# Antibody Fv substitutions against a glutaredoxin family protein

Target, a glutaredoxin family protein from *Actinomadura logoneensis*: MLGKPGCHLCDVAREVILRVVADEGVRFEERDITRDEELHREYWEQIPVTLVNGVQTDYWRVNEKRLRAAIAKRRS

Starting Fv: VH: QVQLQESGPGLVKPSQTLSLTCTVSAYSFSPLYYWNWIRQHPGKGLEWIGYINLSGTTRYNPSLKSRVTISRDTSKNQFSLKLSSVTAADTAVYYCARLDKATVKFSWGQGTTLTVSS VL: DIQMTQSPSSLSASVGDRVTITCRASQNILHRLAWYQQKPGKVPKPLIYSADELESGVPSRFSGSGSGTDFTLTISSLQPEDVATYFCHQFFKPPQTFGAGTKLELK

Folding the sequences together gives this model.
């Protein structure tokens, strides 16, 4: 997930992602776009940005069903 | 439920500046909202003009950006559109609309007709 | 700019027919597509948000599907009150853009 400190939507998205990754047994990492000029320029209006293996799957809101489907597709 | 209402002069002359206001009822501004202006030309489709957010960040349609200013007055629950140097091609129904990032939903105003005529 | 190609531009159908309207985006817009119904002299009415999620108060005969570049609005059983023009709207990336519209008429 790409986000920043103090982002309310990022907190909401993180709760959904943490539940999904616990169930699916996959690794989760979060990056702060305020610490990377290129990420900030590209994504500042879209945070939180959800990616599965580097492919963007959602932004602003995380749809749990879509996230699970994206994880399943990347596993096989 | 949020309600948006456009207001404006109805008629402007060519070369003048069009000024429209959107009043937001039942509701405060939030950083989660984008406040849009959209227009619909007679016999043509819908055209996005631009938006403003709570921090004052704006984005404009490149086709209009040299003539467009969108501003807000949070104390009056209003945001405004100014379009300079109007021509007959700017005759349209003008809508304001709110995008809520949390729900990914648009809420539309009722529209106001603006005619550019000599 | 992201172009939205909407088809057909018009169609006629009978009450009870299944109606399908499509929009194609010139690039991937994920699920950031809305569908609107507009009747003459009225504001566009939201039907579908986020490609496939039904707006509150919209009859269940309306549905949306698709993601990425290809999107479909379906009316499972056309009713007389569904006569309108339908638009798709992408808001993935500014400038936001709309399909040209589909006029739906009764036979």
């Amino acid at each position: 997930m790409l986000g920043k400190p103090g982002c309310h939507l990022c907190d909401v998205a993180r709760e959904v992602i943490l539940r999904v990754v616990a169930d699916e047994g996959v690794r989760f990492e979060e990056r702060d776009i305020t610490r990377d000029e290129e990420l900030h320029r590209e994504y500042w209006e879209q945070i939180p940005v959800t990616l599965v293996n580097g492919v963007q799957t959602d932004y602003w809101r995380v749809n749990e069903k879509r996230l699970r489907a994206a994880i399943a597709k990347r596993r096989s | 439920q949020v309600q948006l209402q456009e207001s404006g002069p109805g008629l402007v002359k060519p070369s003048q500046t069009l000024s429209l206001t959107c009043t937001v009822s039942a509701y405060s501004f939030s950083p989660l909202y984008y406040w849009n202006w959209i227009r619909q030309h007679p016999g043509k489709g819908l055209e996005w003009i631009g938006y403003i957010n709570l921090s004052g960040t704006t984005r404009y349609n490149p086709s209009l950006k040299s003539r467009v200013t969108i501003s807000r007055d949070t104390s009056k629950n209003q945001f405004s559109l100014k379009l300079s140097s109007v021509t007959a091609a700017d005759t349209a129904v003008y809508y304001c609309a709110r995008l809520d990032k949390a729900t990914v939903k648009f809420s539309w105003g009722q529209g106001t007709t603006l005619t550019v005529s000599s | 700019d992201i172009q939205m190609t909407q088809s057909p531009s018009s169609l006629s159908a009978s009450v009870g027919d299944r109606v399908t309207i499509t929009c194609r985006a010139s690039q991937n817009i994920l699920h950031r597509l809305a569908w609107y119904q507009q009747k003459p002299g009225k504001v566009p009415k939201p039907l579908i948000y986020s490609a496939d999620e039904l707006e509150s108060g919209v009859p269940s005969r309306f549905s949306g599907s698709g993601s990425g570049t290809d999107f479909t609005l379906t009316i499972s059983s056309l009713q007389p009150e569904d006569v309108a023009t339908y638009f798709c709207h992408q808001f993935f990336k500014p400038p936001q853009t709309f399909g040209a519209g589909t006029k739906l008429e009764l036979k």

The starting Fv packed against target L9, Q56, Y59 and W60 and formed salt bridges with target E45, D58, R61 and R66. Numbering is sequential along each chain, and residues not labelled heavy-chain or light-chain belong to the target. All structures and binding effects are model predictions, and experiments might show otherwise. Each trial was compared with the parent sequence, the best design up to that point.

## Trial 1: heavy-chain Y51P and light-chain L30P

The two prolines were predicted to be very harmful. Heavy-chain Y51 (CDR-H2) had hydrogen-bonded to E45, and light-chain L30 (CDR-L1) had packed against Q56 and Y59. The variant could not be placed reliably on the target, possibly because proline distorted the backbone.

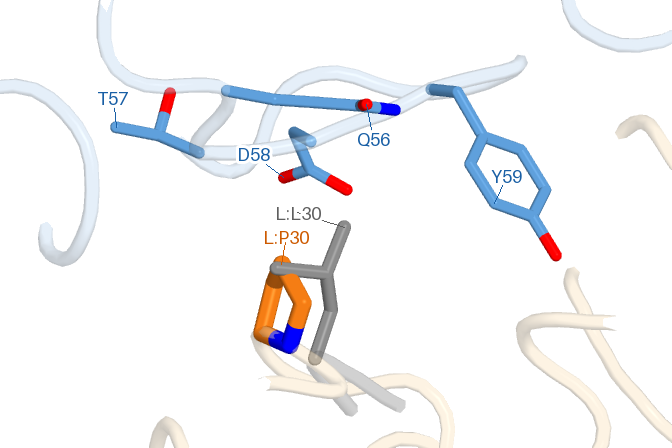
Light-chain L30P near target Q56, D58 and Y59, with the old side chain gray, the new one orange and target residues blue. These views use one predicted model apiece and draw its polar contacts as dashes; the text goes by what most predictions agree on, which may be fewer bonds.

## Trial 2: heavy-chain L54F and V104I, light-chain R32F

These substitutions were expected to enhance affinity and entered the parent sequence. Heavy-chain F54 gained contact with W44, and heavy-chain I104 (CDR-H3) reached W60 as well as R61. Light-chain F32 (CDR-L1) gave up arginine's D58 salt bridge and hydrogen bond to the Y59 backbone, but lay against both Y59 and W60. Broader nonpolar contact with the aromatic residues may have outweighed those losses.

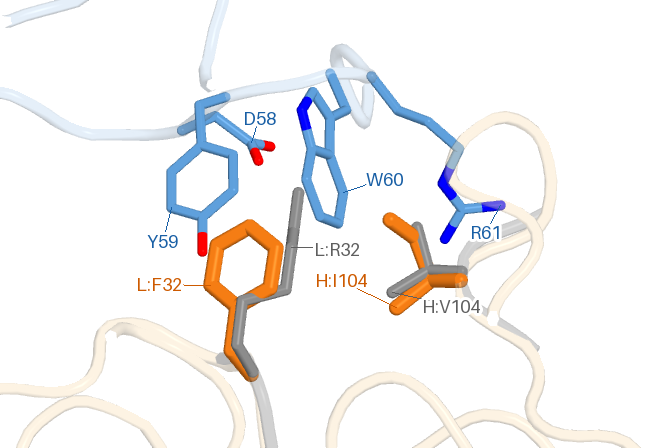
Light-chain R32F and heavy-chain V104I with target D58, Y59, W60 and R61.

## Trial 3: heavy-chain T103S and light-chain F32M

A reduction in affinity was expected. Heavy-chain 103 only grazed R61 before and after, while light-chain M32 kept Y59 but lost W60. A flexible thioether may have fitted these rings less well than phenylalanine, although heavy-chain contacts with W44 and E45 also disappeared.

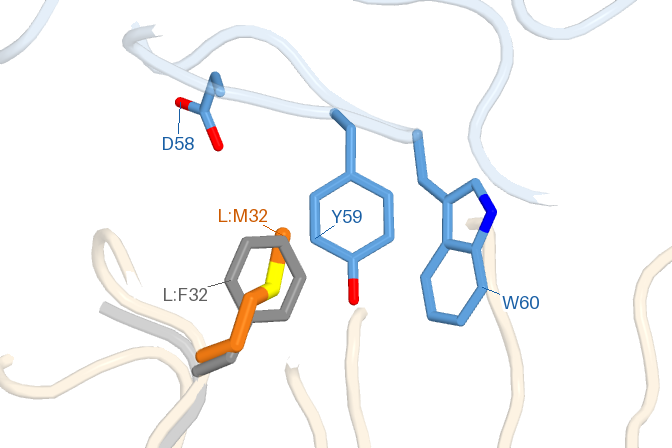
Light-chain F32M beside target Y59 and W60.

## Trial 4: heavy-chain S55D and light-chain F32K

This pair was predicted to be harmless, with no clear gain, and was not retained. Light-chain K32 lost W60 but restored the D58 salt bridge and the hydrogen bond to the Y59 backbone. Heavy-chain D55 made less contact with W44 than serine had, so gains and losses may have cancelled.

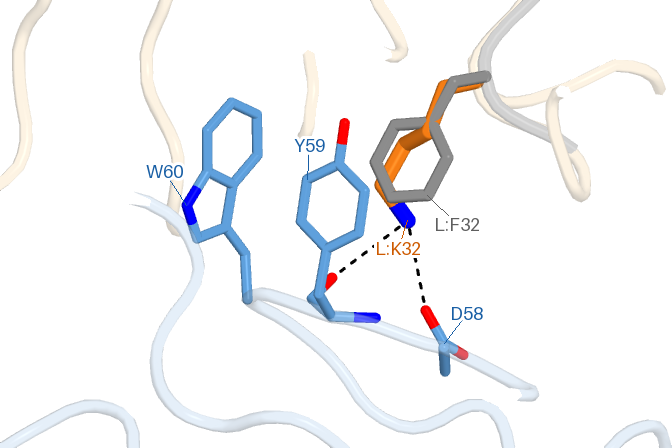
Light-chain F32K with target D58, Y59 and W60.

## Trial 5: heavy-chain Y34F, light-chain H31P and F32L

The combination was predicted to be harmful. Lacking a hydroxyl, heavy-chain F34 (CDR-H1) lost its hydrogen bonds to E45 but still lay against E45 and W60. Light-chain P31 lost histidine's hydrogen bond to D58, and light-chain L32 no longer reached W60. Any of these could have contributed.

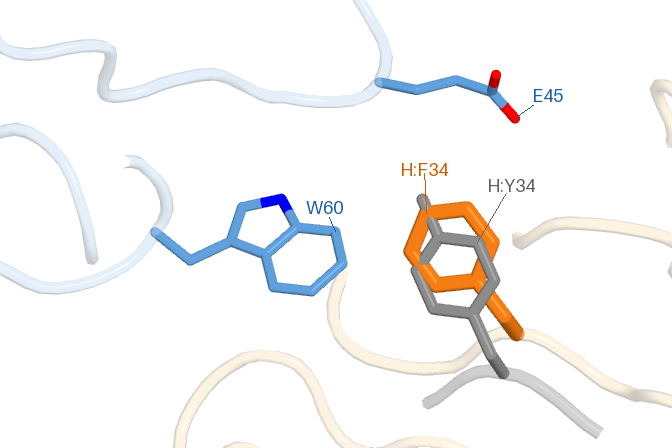
Heavy-chain Y34F beside target E45 and W60.

## Trial 6: heavy-chain T57Y and light-chain Y49A

Predicted to be helpful, both substitutions joined the parent sequence. Heavy-chain Y57 (CDR-H2) covered W44 and E45, where threonine had met only W44, although heavy-chain F54 lost its W44 contact. In the framework, light-chain A49 removed a ring that had merely brushed R61, and neighboring light-chain S50 gained a hydrogen bond to that arginine. Either change could explain the benefit.

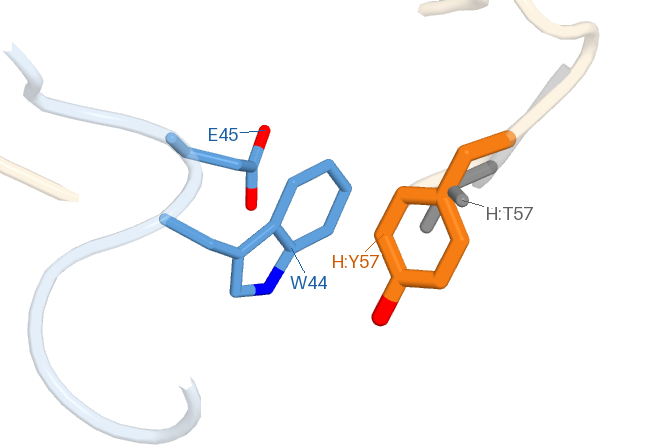
Heavy-chain T57Y beside target W44 and E45.

## Trial 7: heavy-chain L32Y and I104T

These changes were expected to reduce affinity. Heavy-chain 32 contacted L9 as either residue, and heavy-chain T104 added a hydrogen bond to R61, while light-chain S50 lost its backbone bond to R66. Both substitutions made nonpolar side chains more polar, which may have carried a desolvation cost.

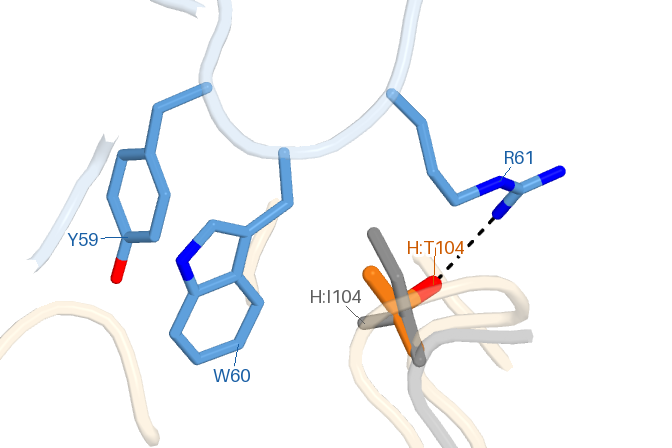
Heavy-chain I104T near target W60 and R61.

## Trial 8: heavy-chain Y34F and A102S, light-chain K93R

Together these were predicted to be harmful. Heavy-chain F34 traded its E45 hydrogen bond for packing, while heavy-chain N53 gained a bond to E45. Heavy-chain 102 remained marginal to L9 and R61, and light-chain 93 lost a faint Y59 contact. The contacts offered no clear explanation.

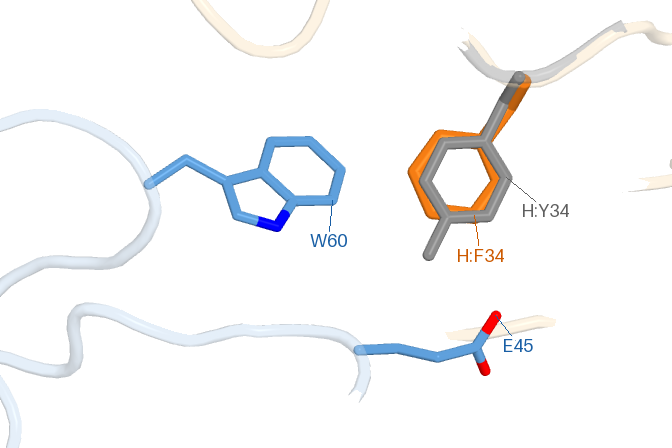
Heavy-chain Y34F with target E45 and W60.

## Trial 9: heavy-chain L99I and light-chain F92Y

Affinity was expected to stay about the same, and the parent sequence was kept. Light-chain Y92 (CDR-L3) preserved its Y59 contacts and added a hydrogen bond to Q56. Heavy-chain I99 (CDR-H3) largely withdrew from W60, perhaps offsetting that gain.

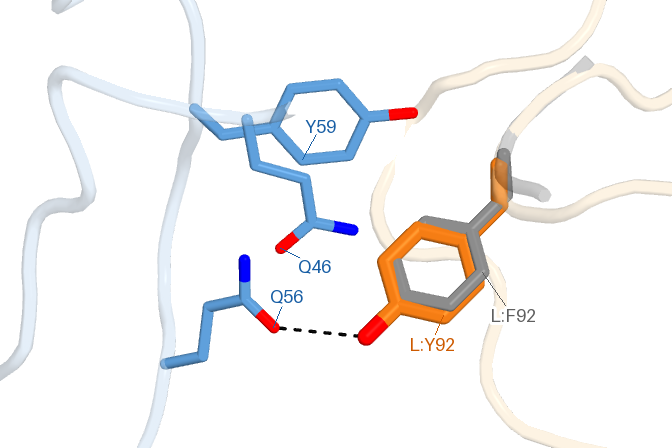
Light-chain F92Y near target Q46, Q56 and Y59.

## Trial 10: heavy-chain F54L, light-chain F32H and K93R

This set was expected to reduce affinity sharply. Heavy-chain 54 had no stable target contact as either residue, and light-chain 93 stayed peripheral to Y59. Light-chain H32, smaller and more polar than phenylalanine, kept Y59 but lost W60. That alone hardly explained so large an effect.

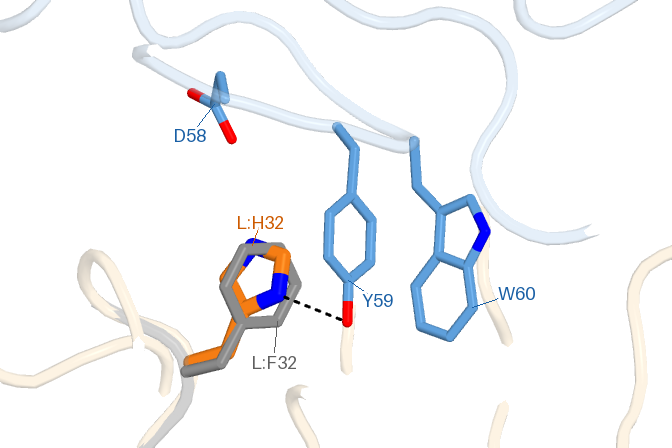
Light-chain F32H near target Y59 and W60.

## Trial 11: heavy-chain Y51R, R59Y and T103H

The three substitutions were predicted to be harmful. The E45 salt bridge moved from heavy-chain 59 to heavy-chain R51, replacing the tyrosine hydrogen bond. Heavy-chain Y59 made no lasting contact, and heavy-chain 103 still only skimmed R61. E45 thus lost a polar partner, a plausible cause.

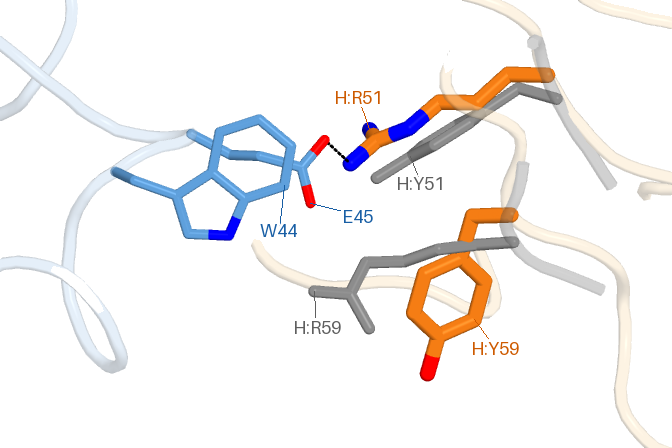
Heavy-chain Y51R and R59Y near target W44 and E45.

## Trial 12: heavy-chain Y34L and R59K, light-chain L30Y

A large loss of affinity was expected. Heavy-chain L34 kept W60 but could not hydrogen-bond to E45, and heavy-chain K59 failed to maintain arginine's salt bridge to it. Light-chain Y30 retained Q56 and T57 but lost D58. Weaker pairing of the E45 carboxylate probably contributed.

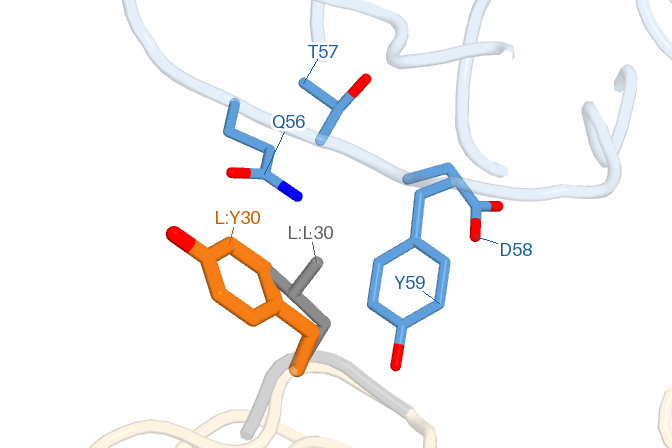
Light-chain L30Y beside target Q56, T57 and D58.

## Trial 13: heavy-chain Y34F and L99R

This pair was predicted to be helpful and was carried forward. Heavy-chain F34 again exchanged its E45 hydrogen bond for packing, and heavy-chain N53 bonded to E45 instead. Heavy-chain R99 lay against W60 as leucine had, possibly adding a cation–π interaction, and heavy-chain I104 gained W60 contact as light-chain F32 lost it. Heavy-chain Y34F had also appeared in two unfavorable combinations, suggesting that its companions mattered.

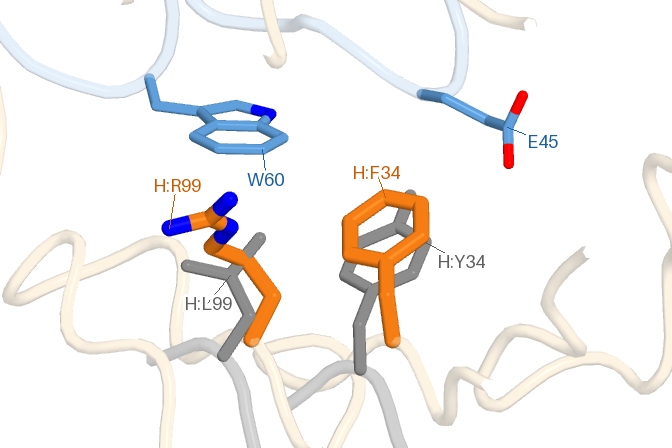
Heavy-chain Y34F and L99R with target E45 and W60.

## Trial 14: heavy-chain R99Y and light-chain F32K

The prediction for this pair was strongly harmful. Heavy-chain Y99 still met W60, and light-chain K32 again bonded to D58 and the Y59 backbone. However, heavy-chain I104 lost W60 and heavy-chain N53 lost its E45 bond. Light-chain F32K had been tolerated in trial 4, so the bulky, uncharged tyrosine was the likelier cause, though it was not tested alone.

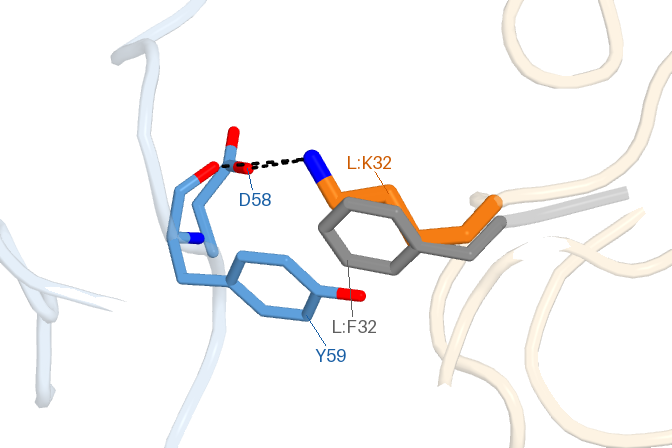
Light-chain F32K beside target D58 and Y59.

## Trial 15: heavy-chain R99K, light-chain F32V and D52G

These substitutions were expected to reduce affinity greatly. They altered side chains that had rested on W60 and Y59 and lightly touched R66, respectively. No reliable complex was obtained, so the loss could not be traced to particular contacts.

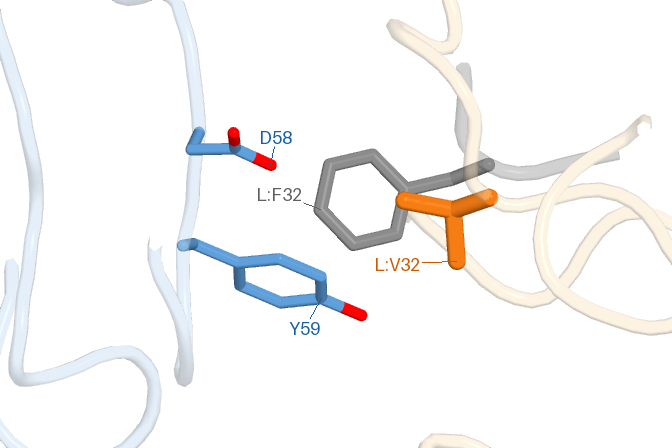
Light-chain F32V near target D58 and Y59.

## Final design

The best design came from trial 13. It carried heavy-chain Y34F, L54F, T57Y, L99R and V104I and light-chain R32F and Y49A. Its interface was modelled with confidence, and its predicted affinity was far better than that of the starting Fv.

Final Fv: VH: QVQLQESGPGLVKPSQTLSLTCTVSAYSFSPLYFWNWIRQHPGKGLEWIGYINFSGYTRYNPSLKSRVTISRDTSKNQFSLKLSSVTAADTAVYYCARRDKATIKFSWGQGTTLTVSS VL: DIQMTQSPSSLSASVGDRVTITCRASQNILHFLAWYQQKPGKVPKPLIASADELESGVPSRFSGSGSGTDFTLTISSLQPEDVATYFCHQFFKPPQTFGAGTKLELK

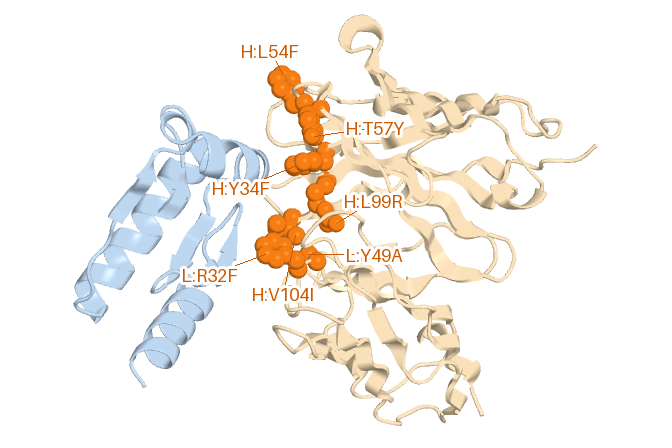
The final complex, with the target pale blue, the binder pale orange and side chains differing from the start as orange spheres.

## What the predictions favor

The predictions favored covering the target's aromatic residues. W60 was met by heavy-chain F34, R99, K101 and I104 and light-chain F91, a mix of nonpolar and long cationic side chains. Y59 took phenylalanines at light-chain 32 and 92, with backbone hydrogen bonds from light-chain 91 and 92. W44 accepted tyrosine at heavy-chain 57, while leucines at heavy-chain 32 and light-chain 30 covered L9 and Q56/T57, respectively.

Among the charged residues, E45 was best served by heavy-chain R59 together with hydrogen-bond donors at heavy-chain Y51 and N53. Light-chain E53 paired with R61 and R66, and light-chain H31 bonded to D58 and R66. A salt bridge to D58 appeared dispensable.

The predictions disfavored combinations that put proline in contacting CDR positions, replaced heavy-chain R59 or R99, made heavy-chain 104 polar, or placed methionine, leucine, histidine or valine at light-chain 32. Every trial changed several residues, so these individual preferences remain inferences.